# A helical minibinder against a DUF3781 domain-containing protein

The starting design was an 89-residue helical minibinder lying along a largely hydrophobic helix of a DUF3781 domain-containing protein from [Clostridium] hylemonae. The structures and binding changes described here were computational predictions, not experimental observations.

Target: MRMASASCSVTACDSAKRDGQTQLSDPALPAASRRLIIFILLRIIFRENKEIFLMYTTNELLSNLDKLHTTDLGAVRIKKNLSLDTDEVIEWCKLSIKQPDASVTRSGKNWYVRVNGCILTIHAHSYTVITAHKIKK

Starting design: MEALVRAIEALGLVLGADPDFLRDIMRRLREAIRRVRAGENPRENKLRIFEVQLEFFLRMREQNPEEAKSPDFQEIIRNLQRRVRAIRQ

Predicted structure:
């Protein structure tokens, strides 16, 4: 209910019409309406920034897949943790990350990719696959 | 992205932002978004999108201490700071 109202209030003052005293800071606005307008705008900003960060994060990782690597011990661990049938662990990771349903997020110093029922943890600056685990159901 | 730009501008008006300051923020935000959409230095311009907003919200917090008490206001600043740090690392 309030969400729909919020969308209608994005411009707050009906295109600032009626008269010049309908400025958004105008004392004619009740304090409750002003708080509601601010709340709605903050939620829009929060949602938009989340979408920008996620969409952009995916493109950055995808553009740098050729840098993806891991250590010999890391490859052994990942193969074991994910029960992979191939020794080509990094190629498996690249193909998985390219899948359209792969969910890529950035948190702290790492990319986290959720795909194929697994989570891949990748260091964002070195593109090292640190570890991978099956997602518990 | 257009919803973000409109929302920042509207919020600046409601919170009584200095017109010259708001105009500068909006110019910088629109330019960074344009560059991200065009694929120009996408990491740097994504960082710029969040840095410009952080500058805006810090100024608005300073000028609007009662409105800044809200959890949603504080959360946006924390999230912007976290995202700036994440991109810079």
């Amino acid at each position: 209910m309030r969400m729909a109202s919020a969308s209608c209030s994005v411009t707050a003052c009906d295109s600032a019409k009626r008269d010049g005293q309908t400025q958004l800071s105008d004392p004619a606005l009740p304090a409750a309406s002003r708080r509601l307008i601010i709340f709605i705008l903050l939620r829009i900003i929060f949602r938009e920034n989340k979408e920008i960060f996620l969409m952009y994060t995916t493109n950055e990782l995808l553009s740098n897949l050729d840098k993806l690597h891991t250590t010999d011990l890391g490859a052994v661990r990942i193969k074991k943790n994910l029960s992979l049938d191939t020794d080509e662990v990094i190629e498996w990771c690249k193909l998985s990350i390219k899948q359209p349903d792969a969910s890529v997020t950035r948190s702290g110093k790492n990319w986290y990719v959720r795909v194929n029922g697994c989570i891949l943890t990748i260091h964002a600056h070195s593109y090292t696959v640190i570890t991978a685990h099956k997602i518990k159901k | 992205m257009e919803a973000l730009v409109r929302a920042i501008e509207a919020l600046g008006l409601v919170l009584g932002a200095d017109p010259d300051f708001l105009r500068d923020i909006m110019r910088r935000l629109r330019e960074a978004i344009r560059r991200v959409r065009a694929g120009e230095n996408p990491r740097e311009n994504k960082l710029r999108i969040f840095e410009v907003q952080l500058e805006f919200f810090l100024r608005m917090r300073e000028q609007n201490p009662e409105e800044a008490k809200s959890p949603d206001f504080q959360e946006i600043i924390r999230n912007l700071q976290r995202r700036v740090r994440a991109i810079r690392q």

From the binder's first helix, Leu4, Ala7, Ile8, Leu11 and their neighbors covered target Ile38, Leu41, Ile44 and Ile45. From its third, Phe50 and Phe57 met further hydrophobic side chains, Gln53 hydrogen-bonded to target Asn49, and Lys46 formed a salt bridge with target Glu60. Its fifth helix ran past target Leu42, Phe46 and Phe53.

Each variant carried replacements in the incumbent, the best binder so far, and was compared with it.

## 1. Positions 75 and 83

The variant with Glu75 to Arg and Arg83 to Asn was predicted to bind about as well as the incumbent, the starting design. Position 75 leaned on target Phe46 with either charge, presumably through the aliphatic stretch both side chains share. The shorter Asn83 kept target Phe53 but no longer reached Lys50.

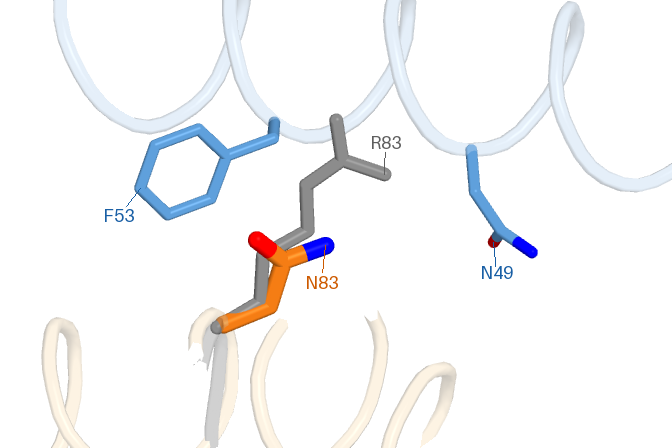
Arg83 to Asn near target Asn49 and Phe53, with the old binder superposed on the new pose, the old side chain gray, the new orange and the target's residues blue. In every panel, a dashed line is a polar contact in that particular model; the text goes by what most predictions agree on, which may be fewer bonds.

## 2. Positions 75 and 86

For Glu75 to Arg with Ala86 to Val, the predicted verdict was neutral. Val86 met target Phe53, which alanine had only grazed, and Arg106. Arg75 stayed against target Phe46 but approached the like charge of target Arg43, while binder Arg83 lost target Lys50.

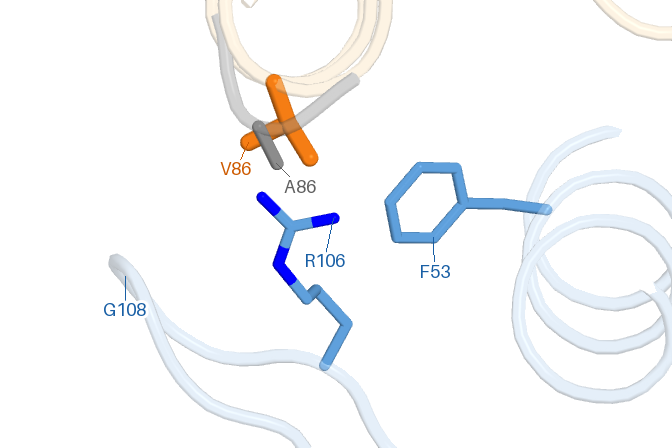
Ala86 to Val, with target Phe53, Arg106 and Gly108.

## 3. Positions 1, 10 and 86

Met1 to Leu, Ala10 to Arg and Ala86 to Phe were expected to leave the complex about as stable. Leu1 kept the contact with target Ile52 and the hydrogen bond to Glu48, which needed only the binder's backbone. Arg10 stayed on target Leu41, and Phe86 reached target Phe53 and Arg106 without evident net benefit.

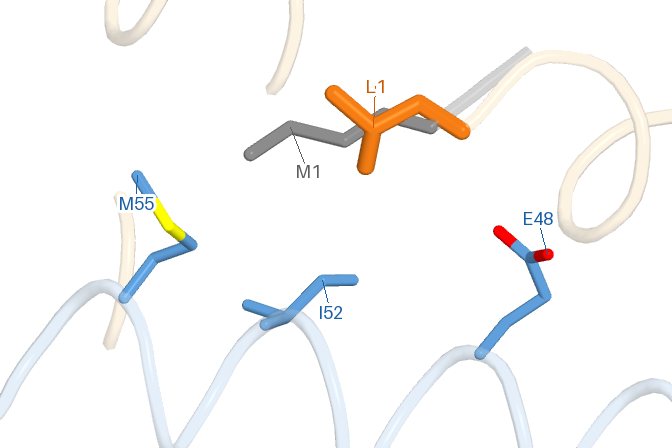
Met1 to Leu beside target Glu48, Ile52 and Met55.

## 4. Positions 13 and 83

With Leu13 to Arg and Arg83 to Asn, predicted binding was much as before. Leu13 had only brushed target Ser25, and arginine found no lasting partner. Asn83 again kept target Phe53 and gave up Lys50.

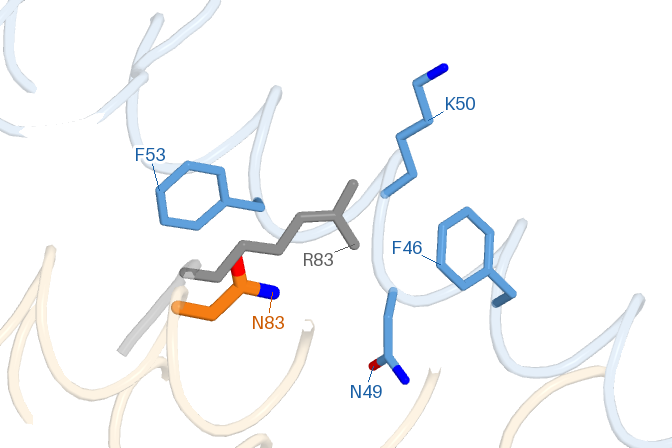
Arg83 to Asn, with target Phe46, Asn49, Lys50 and Phe53.

## 5. Positions 8 and 80

The Ile8 to Val and Leu80 to Phe variant was expected to match the incumbent in binding. Valine still reached target Ile45. Phe80 lay against target Ile45 and Asn49, where leucine had just skimmed Asn49, but binder Asp72 lost target Leu42. The ring fitted, with no net gain for the pair.

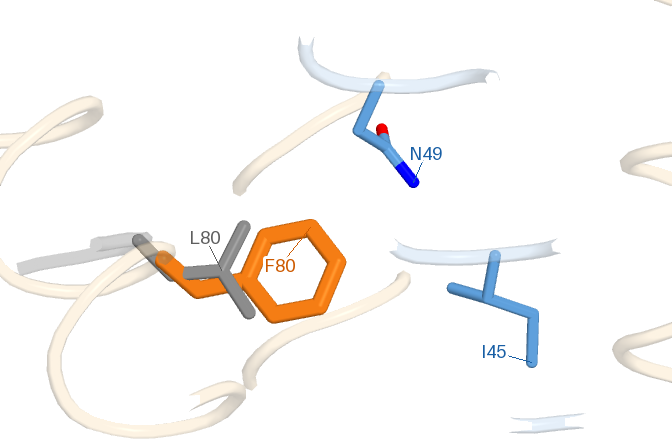
Leu80 to Phe next to target Ile45 and Asn49.

## 6. Positions 13 and 67

Taking Leu13 to Met and Glu67 to Ile together, the computed verdict was neutral. Met13 made no persistent contact. Glu67, in the fourth helix, had hovered near target Arg34 and Ile38; isoleucine settled against Ile38, a hydrophobic match that came without the acid's potential to pair with arginine.

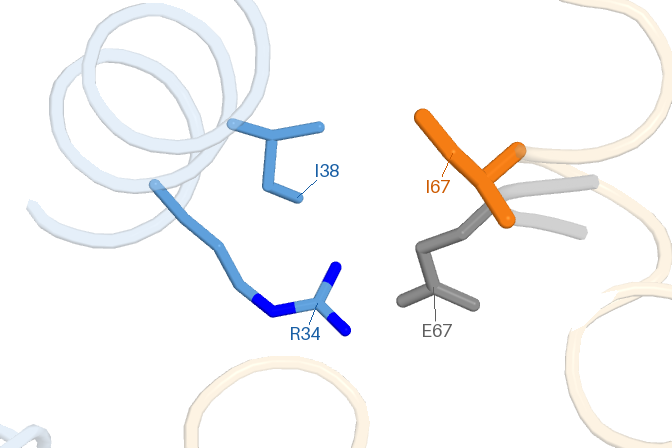
Glu67 to Ile near target Arg34 and Ile38.

## 7. Positions 83 and 88

Arg83 to Gln and Arg88 to Tyr were expected to leave binding essentially unchanged. Gln83 retained only target Phe53, and neither residue at 88 engaged the target. Binder Val14 slipped off target Leu24 and Arg34, and binder Ile87 off Phe53, suggesting that these outlying contacts contributed little.

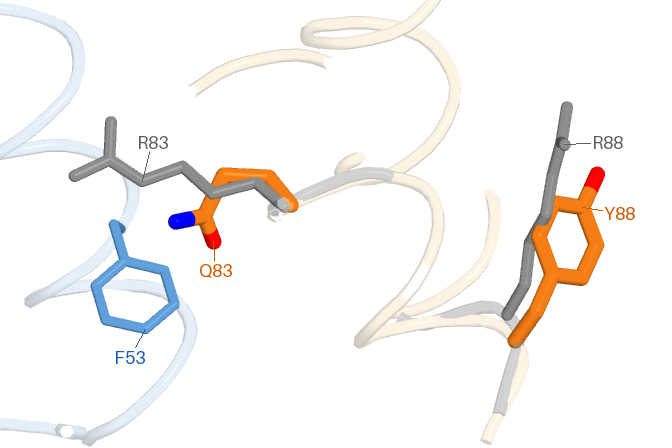
Arg83 to Gln and Arg88 to Tyr, with target Phe53 and the old binder superposed on the new pose.

## 8. Positions 3 and 13

With Ala3 to Tyr and Leu13 to Gly, the binder was predicted to hold on much as before. Tyrosine rested against target Glu48 as alanine had, its ring finding no additional partner. Gly13 lost leucine's glancing touch on target Ser25.

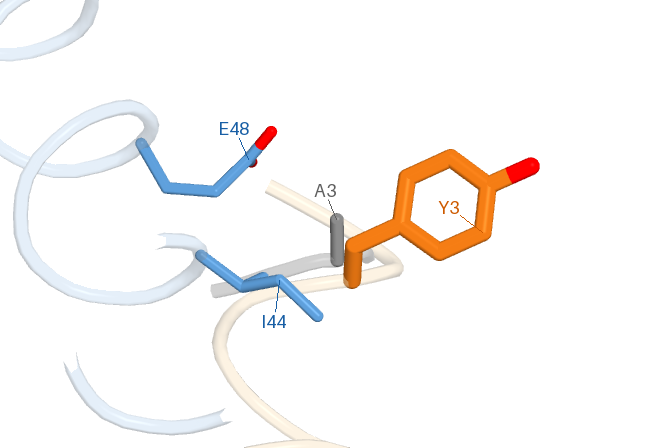
Ala3 to Tyr beside target Ile44 and Glu48.

## 9. Positions 42 and 75

The Pro42 to Asp and Glu75 to Met variant was predicted to bind about as avidly as the incumbent. Aspartate gave up proline's contact with target Tyr56. Methionine should suit target Phe46 well, yet it only preserved the contact that glutamate had made.

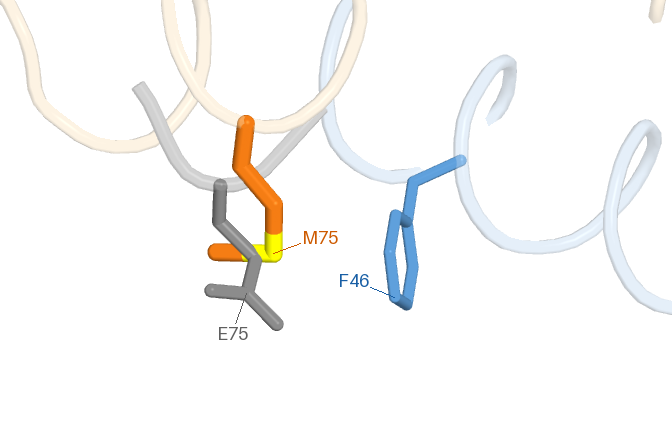
Glu75 to Met against target Phe46.

## 10. Positions 13 and 83

For Leu13 to Pro with Arg83 to Tyr, the binding prediction was neutral. Pro13 stayed clear of the target, and even this helix-breaking residue seemed tolerated, perhaps because it sat near the helix's end. Tyr83 kept target Phe53 and exchanged Lys50 for Asn49.

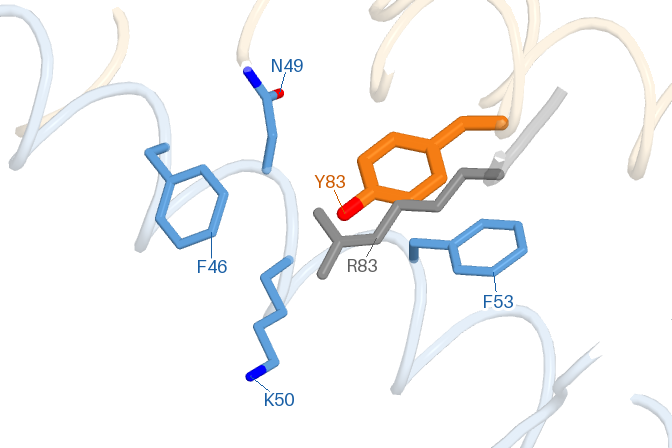
Arg83 to Tyr, with target Phe46, Asn49, Lys50 and Phe53.

## 11. Positions 10 and 83

Ala10 to Glu and Arg83 to Asn were expected to make little difference to the complex. Glu10 kept target Leu41 and extended to Leu24, while Asn83 touched Phe53 alone. Position 10 had now accepted either charge, probably because a long side chain could point its tip toward solvent.

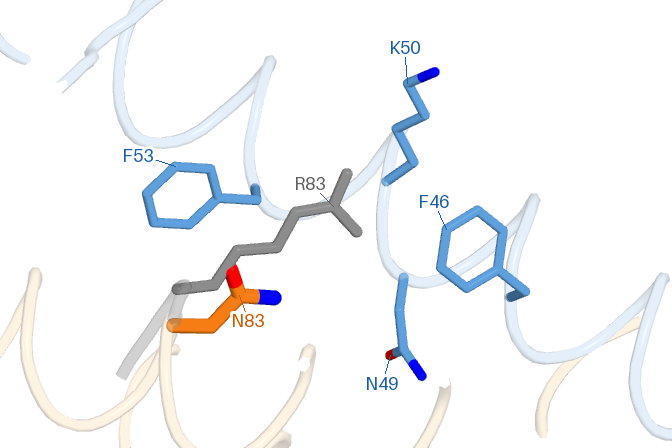
Arg83 to Asn among target Phe46, Asn49, Lys50 and Phe53.

## 12. Positions 46 and 89

With Lys46 to Leu and Gln89 to Phe, modelled binding stayed about level. Leu46 remained on target Tyr56 but could not form the salt bridge with Glu60. The terminal glutamine had skimmed target Gly108 and His125, whereas Phe89 lay against Arg106 and Ala124. Either the bridge mattered little or the new contacts offset its loss.

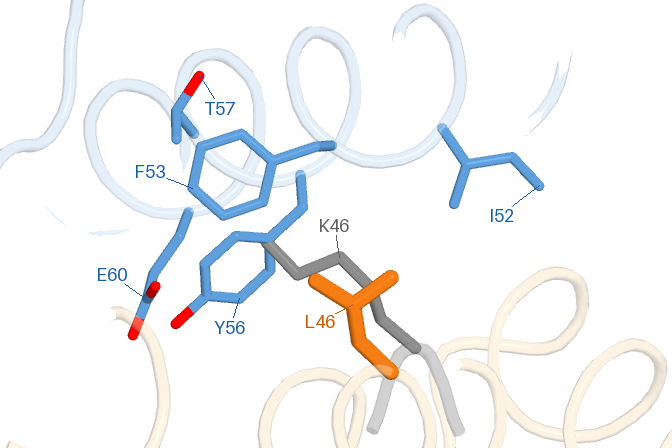
Lys46 to Leu, with target Ile52, Phe53, Tyr56, Thr57 and Glu60.

## 13. Positions 10, 13 and 83

The variant combining Ala10 to Glu, Leu13 to Lys and Arg83 to Asn was expected to bind on a par with the incumbent. Glu10 touched only target Leu41 this time, and Asn83 only Phe53. Lys13 found no partner, like every earlier replacement there.

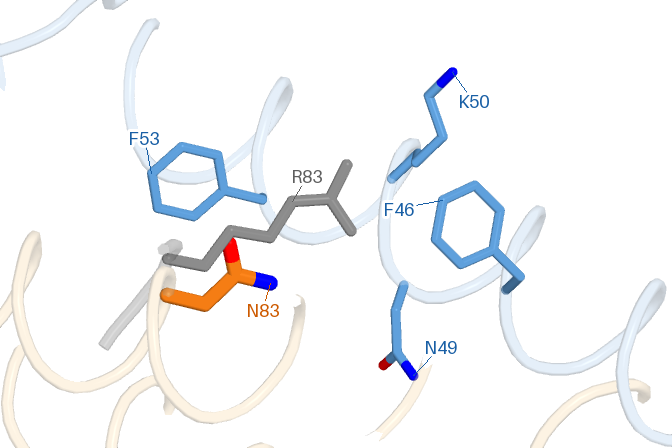
Arg83 to Asn near target Phe46, Asn49, Lys50 and Phe53.

## 14. Positions 43 and 83

For Arg43 to Met with Arg83 to Thr, the predicted verdict was neutral. Binder Arg43 had merely approached target Tyr56 and Glu60, and methionine rested against both. Even the small Thr83 reached target Phe53, though not Lys50.

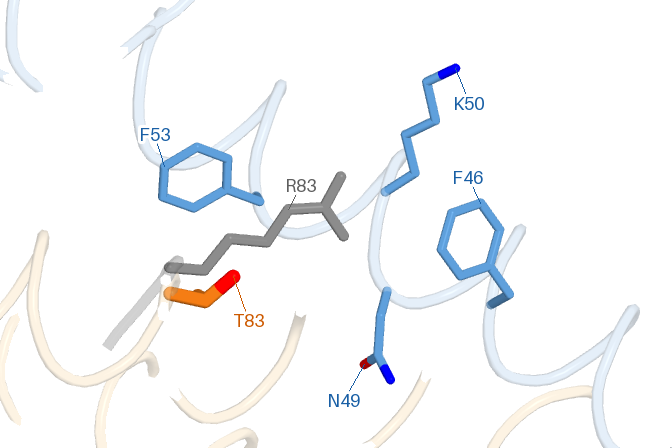
Arg83 to Thr, with target Phe46, Asn49, Lys50 and Phe53.

## 15. Positions 43 and 83

Arg43 to His and Arg83 to Lys were expected to leave the complex about as strong. His43 lay against target Tyr56 and hydrogen-bonded to it, but binder Glu75 lost target Phe46. Lys83 kept arginine's charge and its contact with target Phe53, again without Lys50.

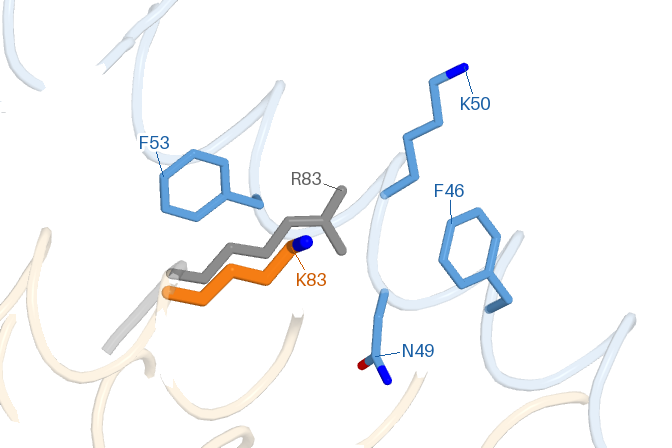
Arg83 to Lys, with target Phe46, Asn49, Lys50 and Phe53.

## 16. Positions 87 and 88

With Ile87 to Val and Arg88 to Tyr, predicted affinity hardly moved. The shorter Val87 fell away from target Phe53, and Tyr88 remained uninvolved. The contact at 87 thus appeared dispensable. The starting design was still the incumbent.

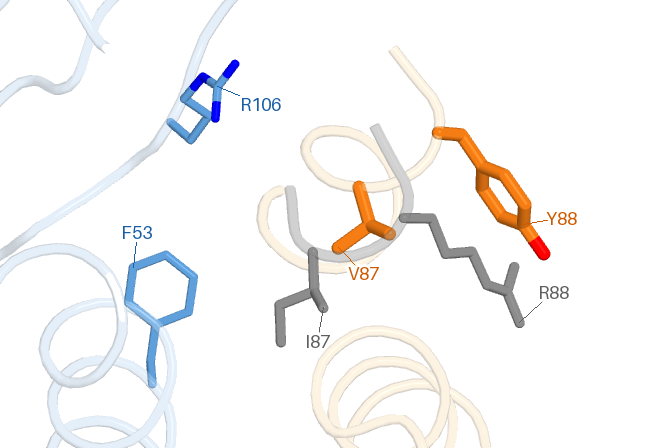
Ile87 to Val and Arg88 to Tyr, with target Phe53 and Arg106.

## 17. Positions 46, 76 and 83

The variant with Lys46 to Tyr, Ile76 to Met and Arg83 to Asn was predicted to bind more avidly than the incumbent, and succeeded it. Tyr46 gave up the salt bridge with target Glu60 and spread across Ile52, Met55 and Tyr56. Met76 kept isoleucine's partners, target Leu42, Ile45 and Phe46, and its flexible chain may have fitted them more closely. Asn83 retained target Phe53. Elsewhere, binder Glu67 and Ile87 gained target Arg34 and Tyr56 respectively, while binder Val14 and Asp72 lost side-chain contact with Arg34 and Leu42.

Asn83 had appeared repeatedly in neutral variants, which pointed toward position 46 or 76, but no replacement was isolated. All three were carried forward.

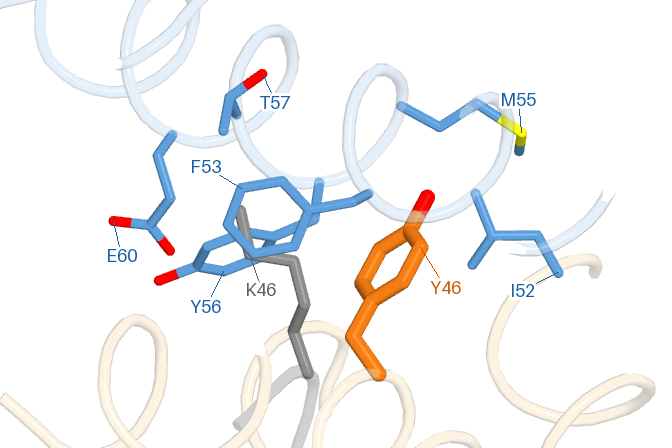
Lys46 to Tyr, with target Ile52, Phe53, Met55, Tyr56, Thr57 and Glu60.

## 18. Positions 46 and 86

For Tyr46 to Asn with Ala86 to Val, the predicted verdict was favorable, and both were kept in the new incumbent. Asn46 held only target Tyr56, releasing Ile52 and Met55, so a broad aromatic contact was apparently unnecessary. Val86 offered more hydrophobic surface to target Phe53, which alanine already touched in this background, although the same replacement had been part of a neutral pair earlier. Binder Arg43 settled against target Tyr56, binder Met1 lost target Met55, and binder Asp72 lost a salt bridge with target Arg43. These contacts did not clearly explain the gain, and neither replacement could be credited alone.

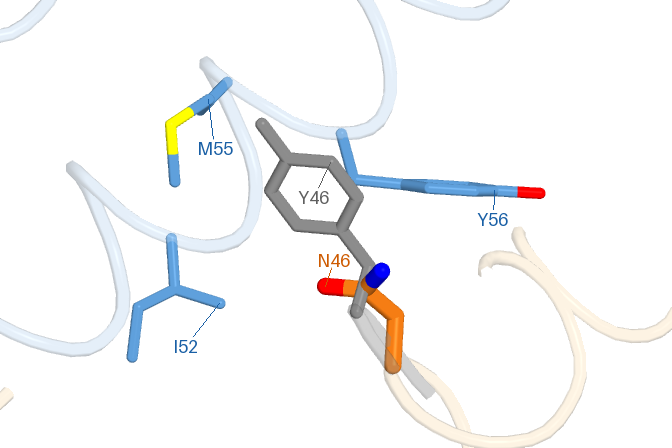
Tyr46 to Asn beside target Ile52, Met55 and Tyr56.

## The final design

The best design overall was variant 18, which differed from the start by Lys46 to Asn, Ile76 to Met, Arg83 to Asn and Ala86 to Val. Its interface was modelled with confidence, and it was predicted to bind better than the starting design.

Final design: MEALVRAIEALGLVLGADPDFLRDIMRRLREAIRRVRAGENPRENNLRIFEVQLEFFLRMREQNPEEAKSPDFQEMIRNLQRNVRVIRQ

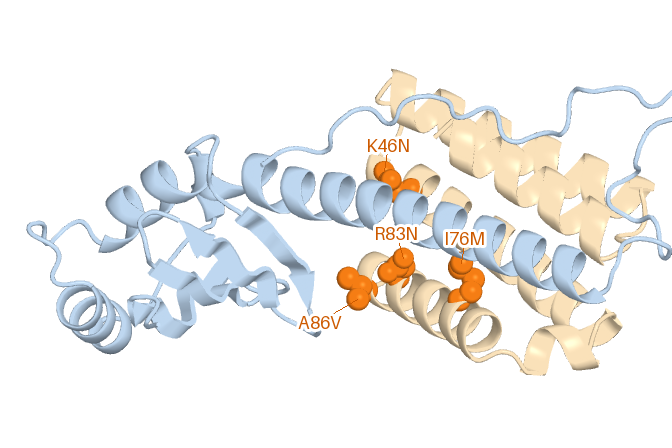
The whole final complex, with the target pale blue, the binder pale orange and the side chains that differ from the start as orange spheres.

## What this target wants

The predictions favored hydrophobic coverage of the target helix from Ile38 to Phe53. Binder Leu4, Ala7, Ile8, Leu11 and Leu15 supplied aliphatic side chains, and Phe50, Phe57 and Phe73 supplied rings, with binder Gln53 as a polar partner for target Asn49. Most of these were never replaced, so their importance was inferred from the structure.

The preferred combination placed a flexible hydrophobic methionine at binder position 76, over target Leu42, Ile45 and Phe46. It also put compact side chains, Asn83 and Val86, against target Phe53, and a neutral one, Asn46, against target Tyr56. The salt bridge to target Glu60 was not required.

No variant was predicted to be clearly worse, so the things to avoid were unproductive changes. Varying binder positions 13 and 88, changing the charge at 10 or 75, and adding rings at 3, 80, 86 or 89 brought no predicted gain in the combinations tried, and extra contacts alone were a poor guide to predicted affinity.